Nanobody design against a bacterial cupin

The target is a bacterial cupin, or possibly one domain of it: MDESLIEIRDYTGAGYQPLIDYASWRVAVMRYSDPYAPEKIERVERHVETDEVFVLLAGQVTLFVGDGETRPERLVPQAMEPLKLYNVKQKVWHTILFSRDASVLIVENRDTGPHNTQFAALTPEQRGLVVETALRNGM

The starting nanobody, numbered sequentially along the chain rather than by an antibody scheme, is: EVQLVESGGGLVQPGGSLRLSCAASGGTISTYDIGWFRQAPGKEREFVAAIGWKKGKTAYADSVKGRFTISADNSKNTAYLQMNSLKPEDTAVYYCAKFKGKIIDDWGQGTLVTVSS

Co-folded model of the target and the binder:
Amino acid sequence: MDESLIEIRDYTGAGYQPLIDYASWRVAVMRYSDPYAPEKIERVERHVETDEVFVLLAGQVTLFVGDGETRPERLVPQAMEPLKLYNVKQKVWHTILFSRDASVLIVENRDTGPHNTQFAALTPEQRGLVVETALRNGM
Amino acid sequence: EVQLVESGGGLVQPGGSLRLSCAASGGTISTYDIGWFRQAPGKEREFVAAIGWKKGKTAYADSVKGRFTISADNSKNTAYLQMNSLKPEDTAVYYCAKFKGKIIDDWGQGTLVTVSS
């Protein structure tokens, strides 16, 4: 297929990969990677200039979200279901738990990166919630 | 696997300058974007500066604009952070990071910068 007619992309590597950038938006795929092993998830992030739409492509994924000015005051798990769109709102603290075979589609502003992303450490209780969720789900 | 090693930290007086280096091994800096972050005692890790490998586009935190300059030398697989007009509030452990888009792939070990008279 001529790329000028249909641009075709896939991704089978580990971790996050931007695949299609157009105008103001980006479509990426994120797959399991070792830095996202349940016991290594130590921080949440938030993007101050974009929402993020997540779609489950394969495996099991749980989003953890929280509101708060400098850190999440309460971290709420949301298991993803196939064929649903999950739009994590701008400035919402979040992290993501993957099964080893998991893959998600992500849609966000093209100009999203470290310069408009903030981080906060998880409390021991919040880290416990992530690890417990992973164990419960056989991750 | 690309690994990052920071160097150039130390003790410096207010108003002084330091140059931090982030050397990449096991791959090239041009396959990733490179950023600097810092973490002061009791605070969260915060963004300082970034440089994009494809476009050479730079970004800076407001607190360091005009004082810090990020650059990269692809032939040496090294990114640099030139820090001028240093202030006590710049005291932190500085981390180099490689990333794709919004996701940090890995961090260096950190290098301590202390600005004190």

All structures and outcomes here are predictions from a structural model and have not been measured.

The first variant changes two CDR3 residues of the starting template, F to H at position 99 and K to A at position 100. F99 rests against target P114, and K100 hydrogen-bonds to target Q17. The variant ranks lower. The model cannot place it reliably, so no new contacts can be described. Losing either the nonpolar ring or the hydrogen bond could be responsible.

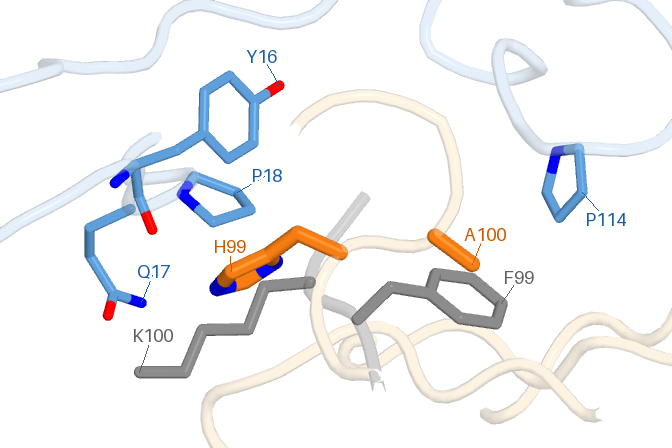
F to H at position 99 and K to A at position 100 near target Y16, Q17, P18 and P114, with old side chains gray, new ones orange and target residues blue. Here and below, any dashes link polar atoms that lie close in one sampled model; only those that persist from model to model count as bonds in the text.

The next variant pairs A to L at position 59, in CDR2, with I to F at position 103, in CDR3. A59 touches target H115, and I103 lies against target Y16 and M30. Predicted affinity is about unchanged, and the template stays. Both new residues keep those partners and F103 also reaches target Y36, but framework E44 loses a hydrogen bond to the backbone of target A121. Gains and losses may cancel.

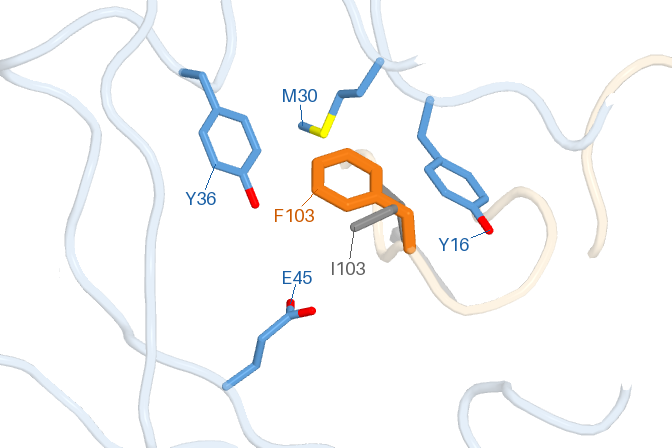
I to F at position 103, with target Y16, M30, Y36 and E45.

Another variant makes K to S at position 102 and D to E at position 105, both in CDR3. K102 contacts target Y16, H47 and T112 and forms salt bridges with E52 and E108, while D105 only grazes target P35. This variant ranks far higher and becomes the template. S102 hydrogen-bonds to target E45 and sits against G113 and T117, and E105 brushes target Y16 and P35. The nanobody shifts: its D33 and A50 meet target P114 and its F47 meets F119, while its F37 leaves P114 and its E44 leaves A120 and the A121 backbone. A short residue at 102 may allow a fit worth more than the salt bridges, though this variant cannot separate the two mutations.

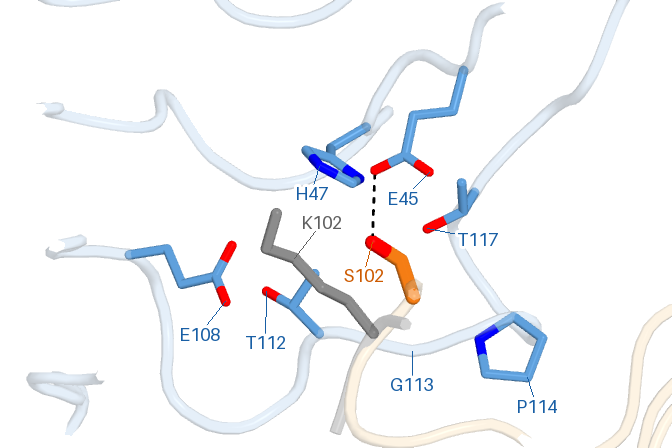
K to S at position 102, with target E45, H47, E108, T112, G113, P114 and T117.

A to V at position 50, in CDR2, comes together with I to V at position 103. A50 touches target P114, and I103 now contacts target Y16, M30 and Y36. The pair is computed to be unfavorable. The valines keep the same partners, so the contacts do not explain the drop. Crowding at 50 and looser packing at 103 are both possible.

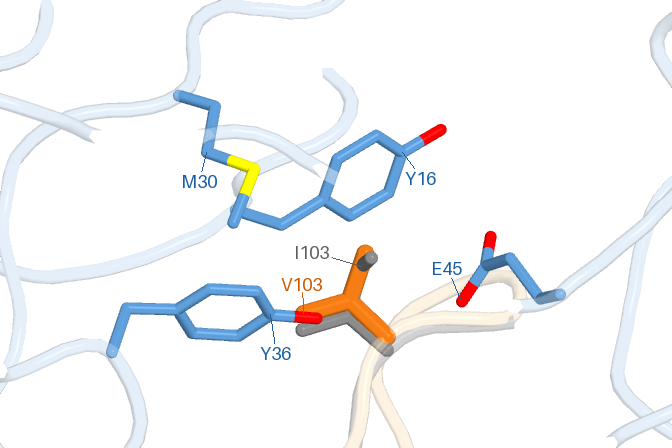
I to V at position 103, with target Y16, M30, Y36 and E45.

S to G at position 102 removes the side chain that bonds to target E45 and lies against G113 and T117. Predicted affinity falls. Glycine only skims this site, and the nanobody's F37 and E44 return to their starting contacts while D33 leaves target P114 and F47 leaves F119. Some side chain is probably needed here to fill the space or steady the loop.

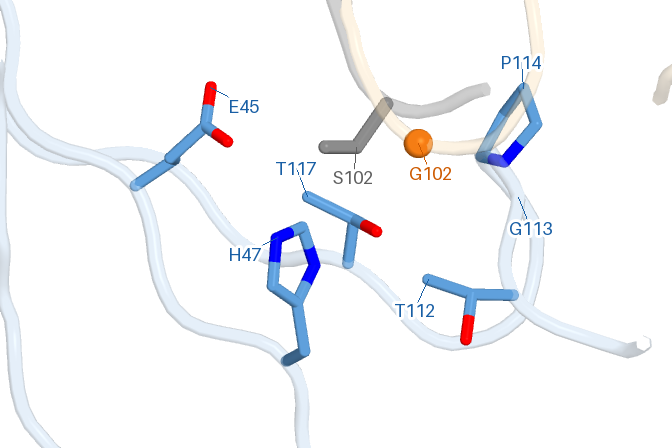
S to G at position 102, with target E45, H47, T112, G113, P114 and T117.

E to D at position 105 restores the starting residue in place of a glutamate that lightly touches target Y16 and P35. The variant is predicted to bind worse. D105 grazes only P35, and framework R45 comes close to the like-charged target R43. Glutamate thus appears to contribute to the earlier gain, although such faint contacts do not make clear how.

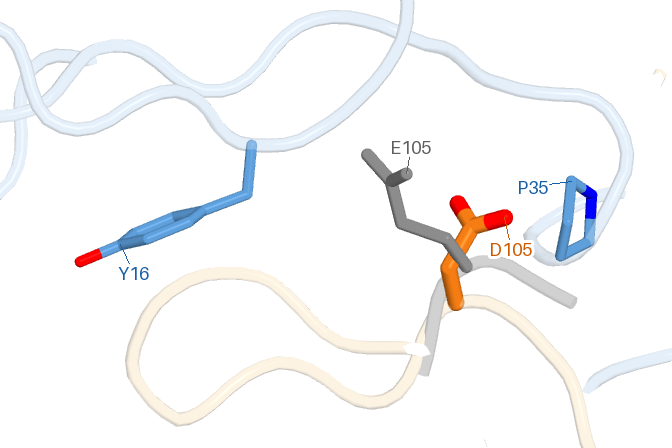
E to D at position 105, with target Y16 and P35.

I to Y at position 104 replaces a CDR3 residue in marginal contact with target P35 and R43. It ranks far lower. Y104 lies against target M30 and Y36, but the nanobody shifts, with D33 leaving target P114 and F47 leaving F119. The large ring seems to gain its contacts at the expense of the overall fit.

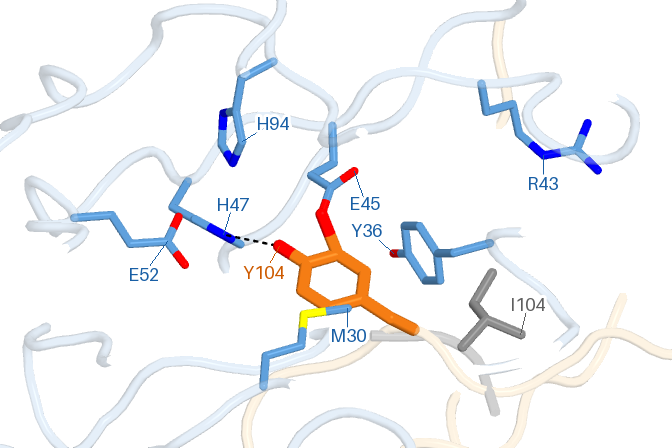
I to Y at position 104, with target M30, Y36, R43, E45, H47, E52 and H94.

D to M at position 33 alters a CDR1 residue that rests on target P114. Predicted affinity falls sharply. M33 finds no stable partner, and the nanobody also loses the contacts of A50 with target P114 and F47 with F119, along with the salt bridge from K57 to target D111. A longer, uncharged side chain probably fits poorly beside the proline.

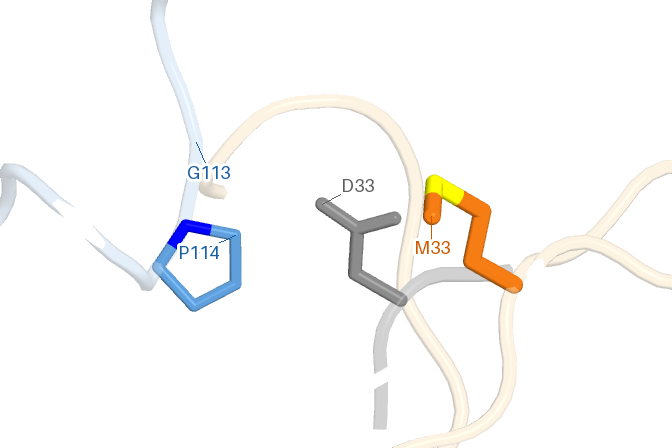
D to M at position 33, with target G113 and P114.

Two CDR2 mutations follow, A to N at position 50 and T to D at position 58. A50 touches target P114, and T58 just reaches target H115. The variant ranks lower. N50 only brushes H115, D58 makes no lasting contact, and binder K57 loses its salt bridge to target D111. Extra bulk at 50 or a new negative charge on the side facing D111 could be the cause.

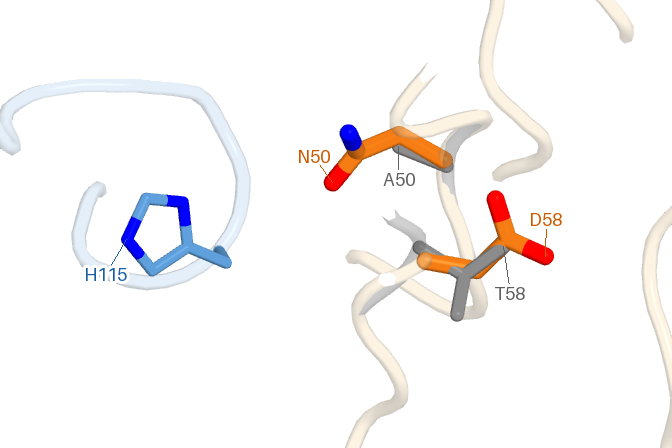
A to N at position 50 and T to D at position 58 near target H115, with the old binder laid onto the new pose.

The next variant combines K to D at position 57, in CDR2, with S to D at position 102. K57 pairs with target D111 and touches H115, while S102 bonds to target E45. The combination is computed to be unfavorable. The pose shifts and D57 has no steady partner. D102 hydrogen-bonds to target H47 but sits near the acidic E45, E52 and E108. Both mutations bring negative charge to acidic parts of the target, so either may be costly.

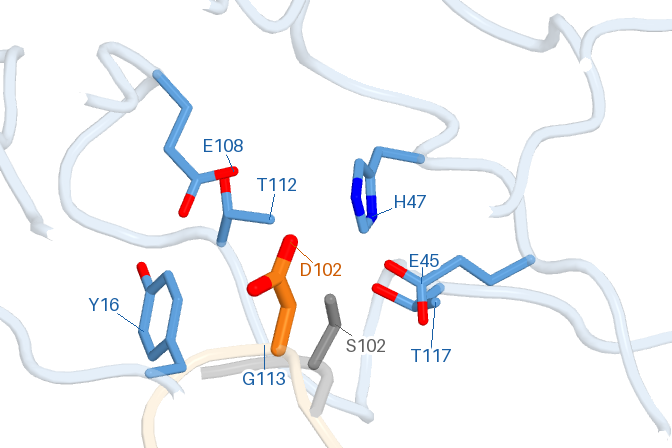
S to D at position 102, with target Y16, E45, H47, E108, T112, G113 and T117.

A to G at position 50 removes the methyl group that touches target P114. Predicted affinity rises, and this variant becomes the template. G50 has only faint contact with target P114 and H115. Binder E44 gains a salt bridge to target R127, though it also nears the like-charged E42, and binder I103 leaves target Y36. The freed space may let the target loop settle better, consistent with the lower ranks of the variants carrying valine or asparagine here.

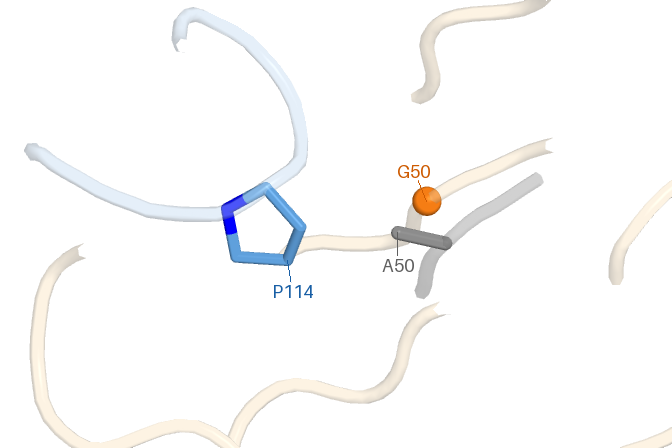
A to G at position 50, with target P114.

K to S at position 55 changes a CDR2 residue that grazes target D111. The variant is predicted to bind better and is carried forward as the template. S55 touches D111 just as lightly, so the contacts offer no explanation for the gain.

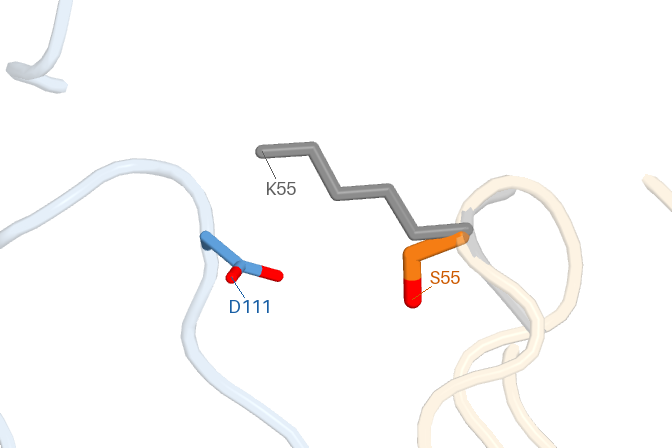
K to S at position 55, with target D111.

A to L at position 59 is now paired with F to L at position 99. A59 touches target H115, and F99 spans target P114 and F119. This variant ranks lower. L59 stays on H115, while L99 keeps P114 but loses F119. The missing aromatic contact is a plausible cause, since L59 also appears in an earlier neutral pair, but neither mutation is tested alone.

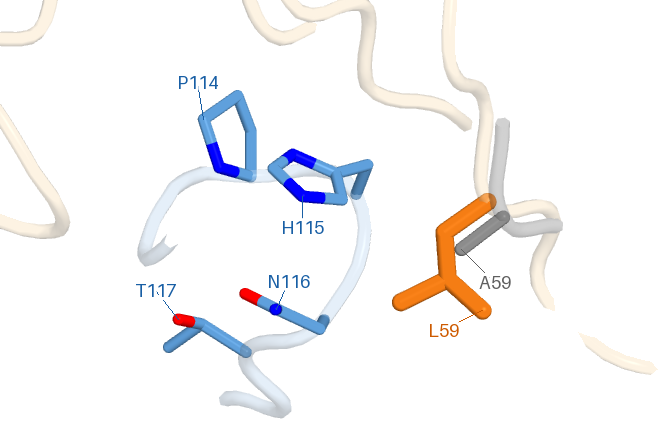
A to L at position 59, with target P114, H115, N116 and T117.

K to R at position 100 replaces a lysine that lies along target Y16 and hydrogen-bonds to Q17. Predicted affinity stays about level, and the template keeps lysine. R100 holds the Y16 contact without the hydrogen bond, which suggests that a long, basic side chain against the ring is enough.

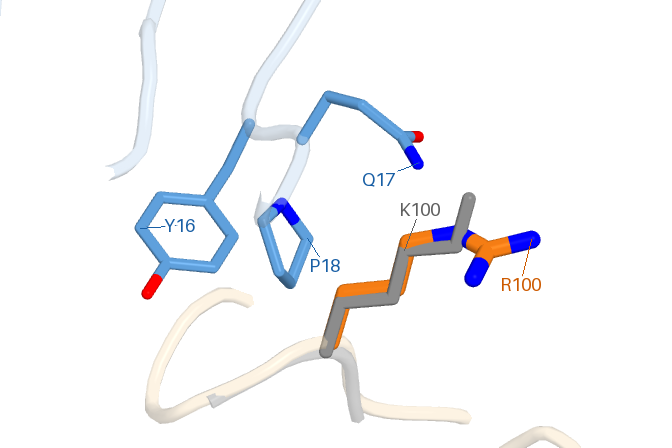
K to R at position 100, with target Y16, Q17 and P18.

D to Y at position 33 puts a ring in place of the aspartate touching target P114. It is computed to be strongly unfavorable. Y33 still meets P114, but the pose shifts, separating binder E44 from target R127, F47 from F119 and K57 from H115. As with methionine, the larger residue probably disturbs the fit around the proline, though the lost charge may also matter.

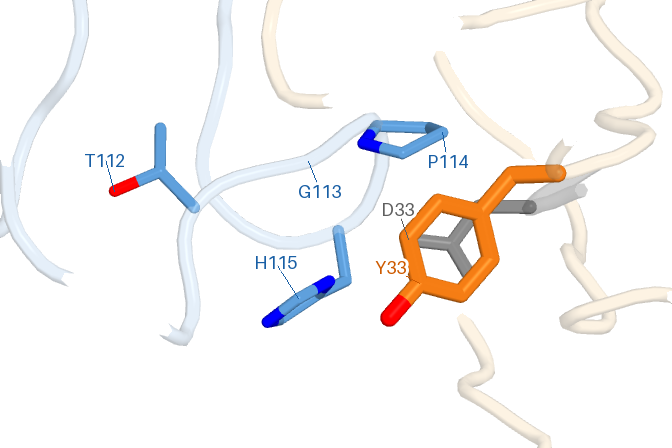
D to Y at position 33, with target T112, G113, P114 and H115.

S to A at position 102 removes the hydroxyl from a serine that bonds to target E45 and touches T117. The variant ranks about the same, and serine stays. A102 keeps the T117 contact. Set beside the glycine result, this suggests that a small side chain matters more than the hydrogen bond.

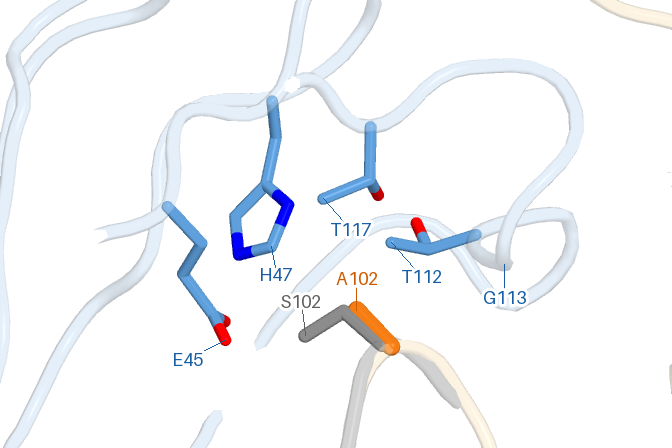
S to A at position 102, with target E45, H47, T112, G113 and T117.

The best design carries A to G at position 50, K to S at position 55, K to S at position 102 and D to E at position 105. It ranks far above the start, and its interface is predicted with confidence: EVQLVESGGGLVQPGGSLRLSCAASGGTISTYDIGWFRQAPGKEREFVAGIGWKSGKTAYADSVKGRFTISADNSKNTAYLQMNSLKPEDTAVYYCAKFKGSIIEDWGQGTLVTVSS

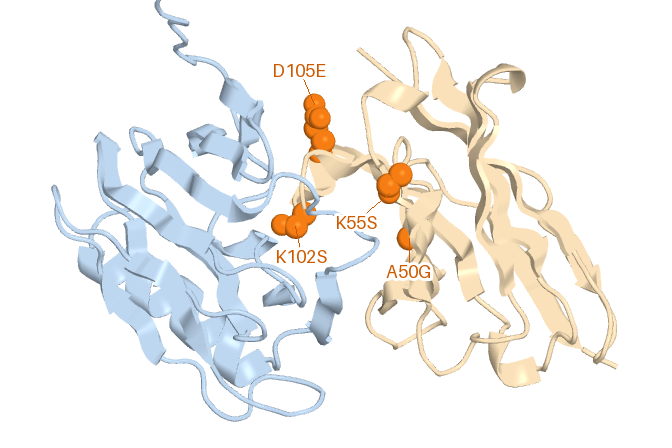
The final complex, with the target pale blue, the binder pale orange and side chains that differ from the start as orange spheres.

The predictions favor a binder that fits closely around the target stretch from D111 to F119. Target P114 is met by binder D33 and F99, with glycine preferred at nearby position 50, and target F119 by the aromatic F37, F47 and F99. Binder K57 supplies a positive charge for target D111 and joins A59 against H115. In the framework, E44 pairs with target R127 and W107 rests on target R43. CDR3 does well with lysine or arginine at 100 against target Y16, a hydrophobic residue at 103 against Y16 and M30, and serine or alanine at 102 against T117. Glutamate at 105 and serine at 55 are favored despite little contact.

The clearest things to avoid are large side chains at 33, tyrosine at 104 and glycine at 102. Paired mutations also argue, less firmly, against enlarging 50, replacing F99, or placing acidic residues at 57 and 102. Added contacts at one position are not predicted to help when the nanobody loses its fit around target P114 and F119.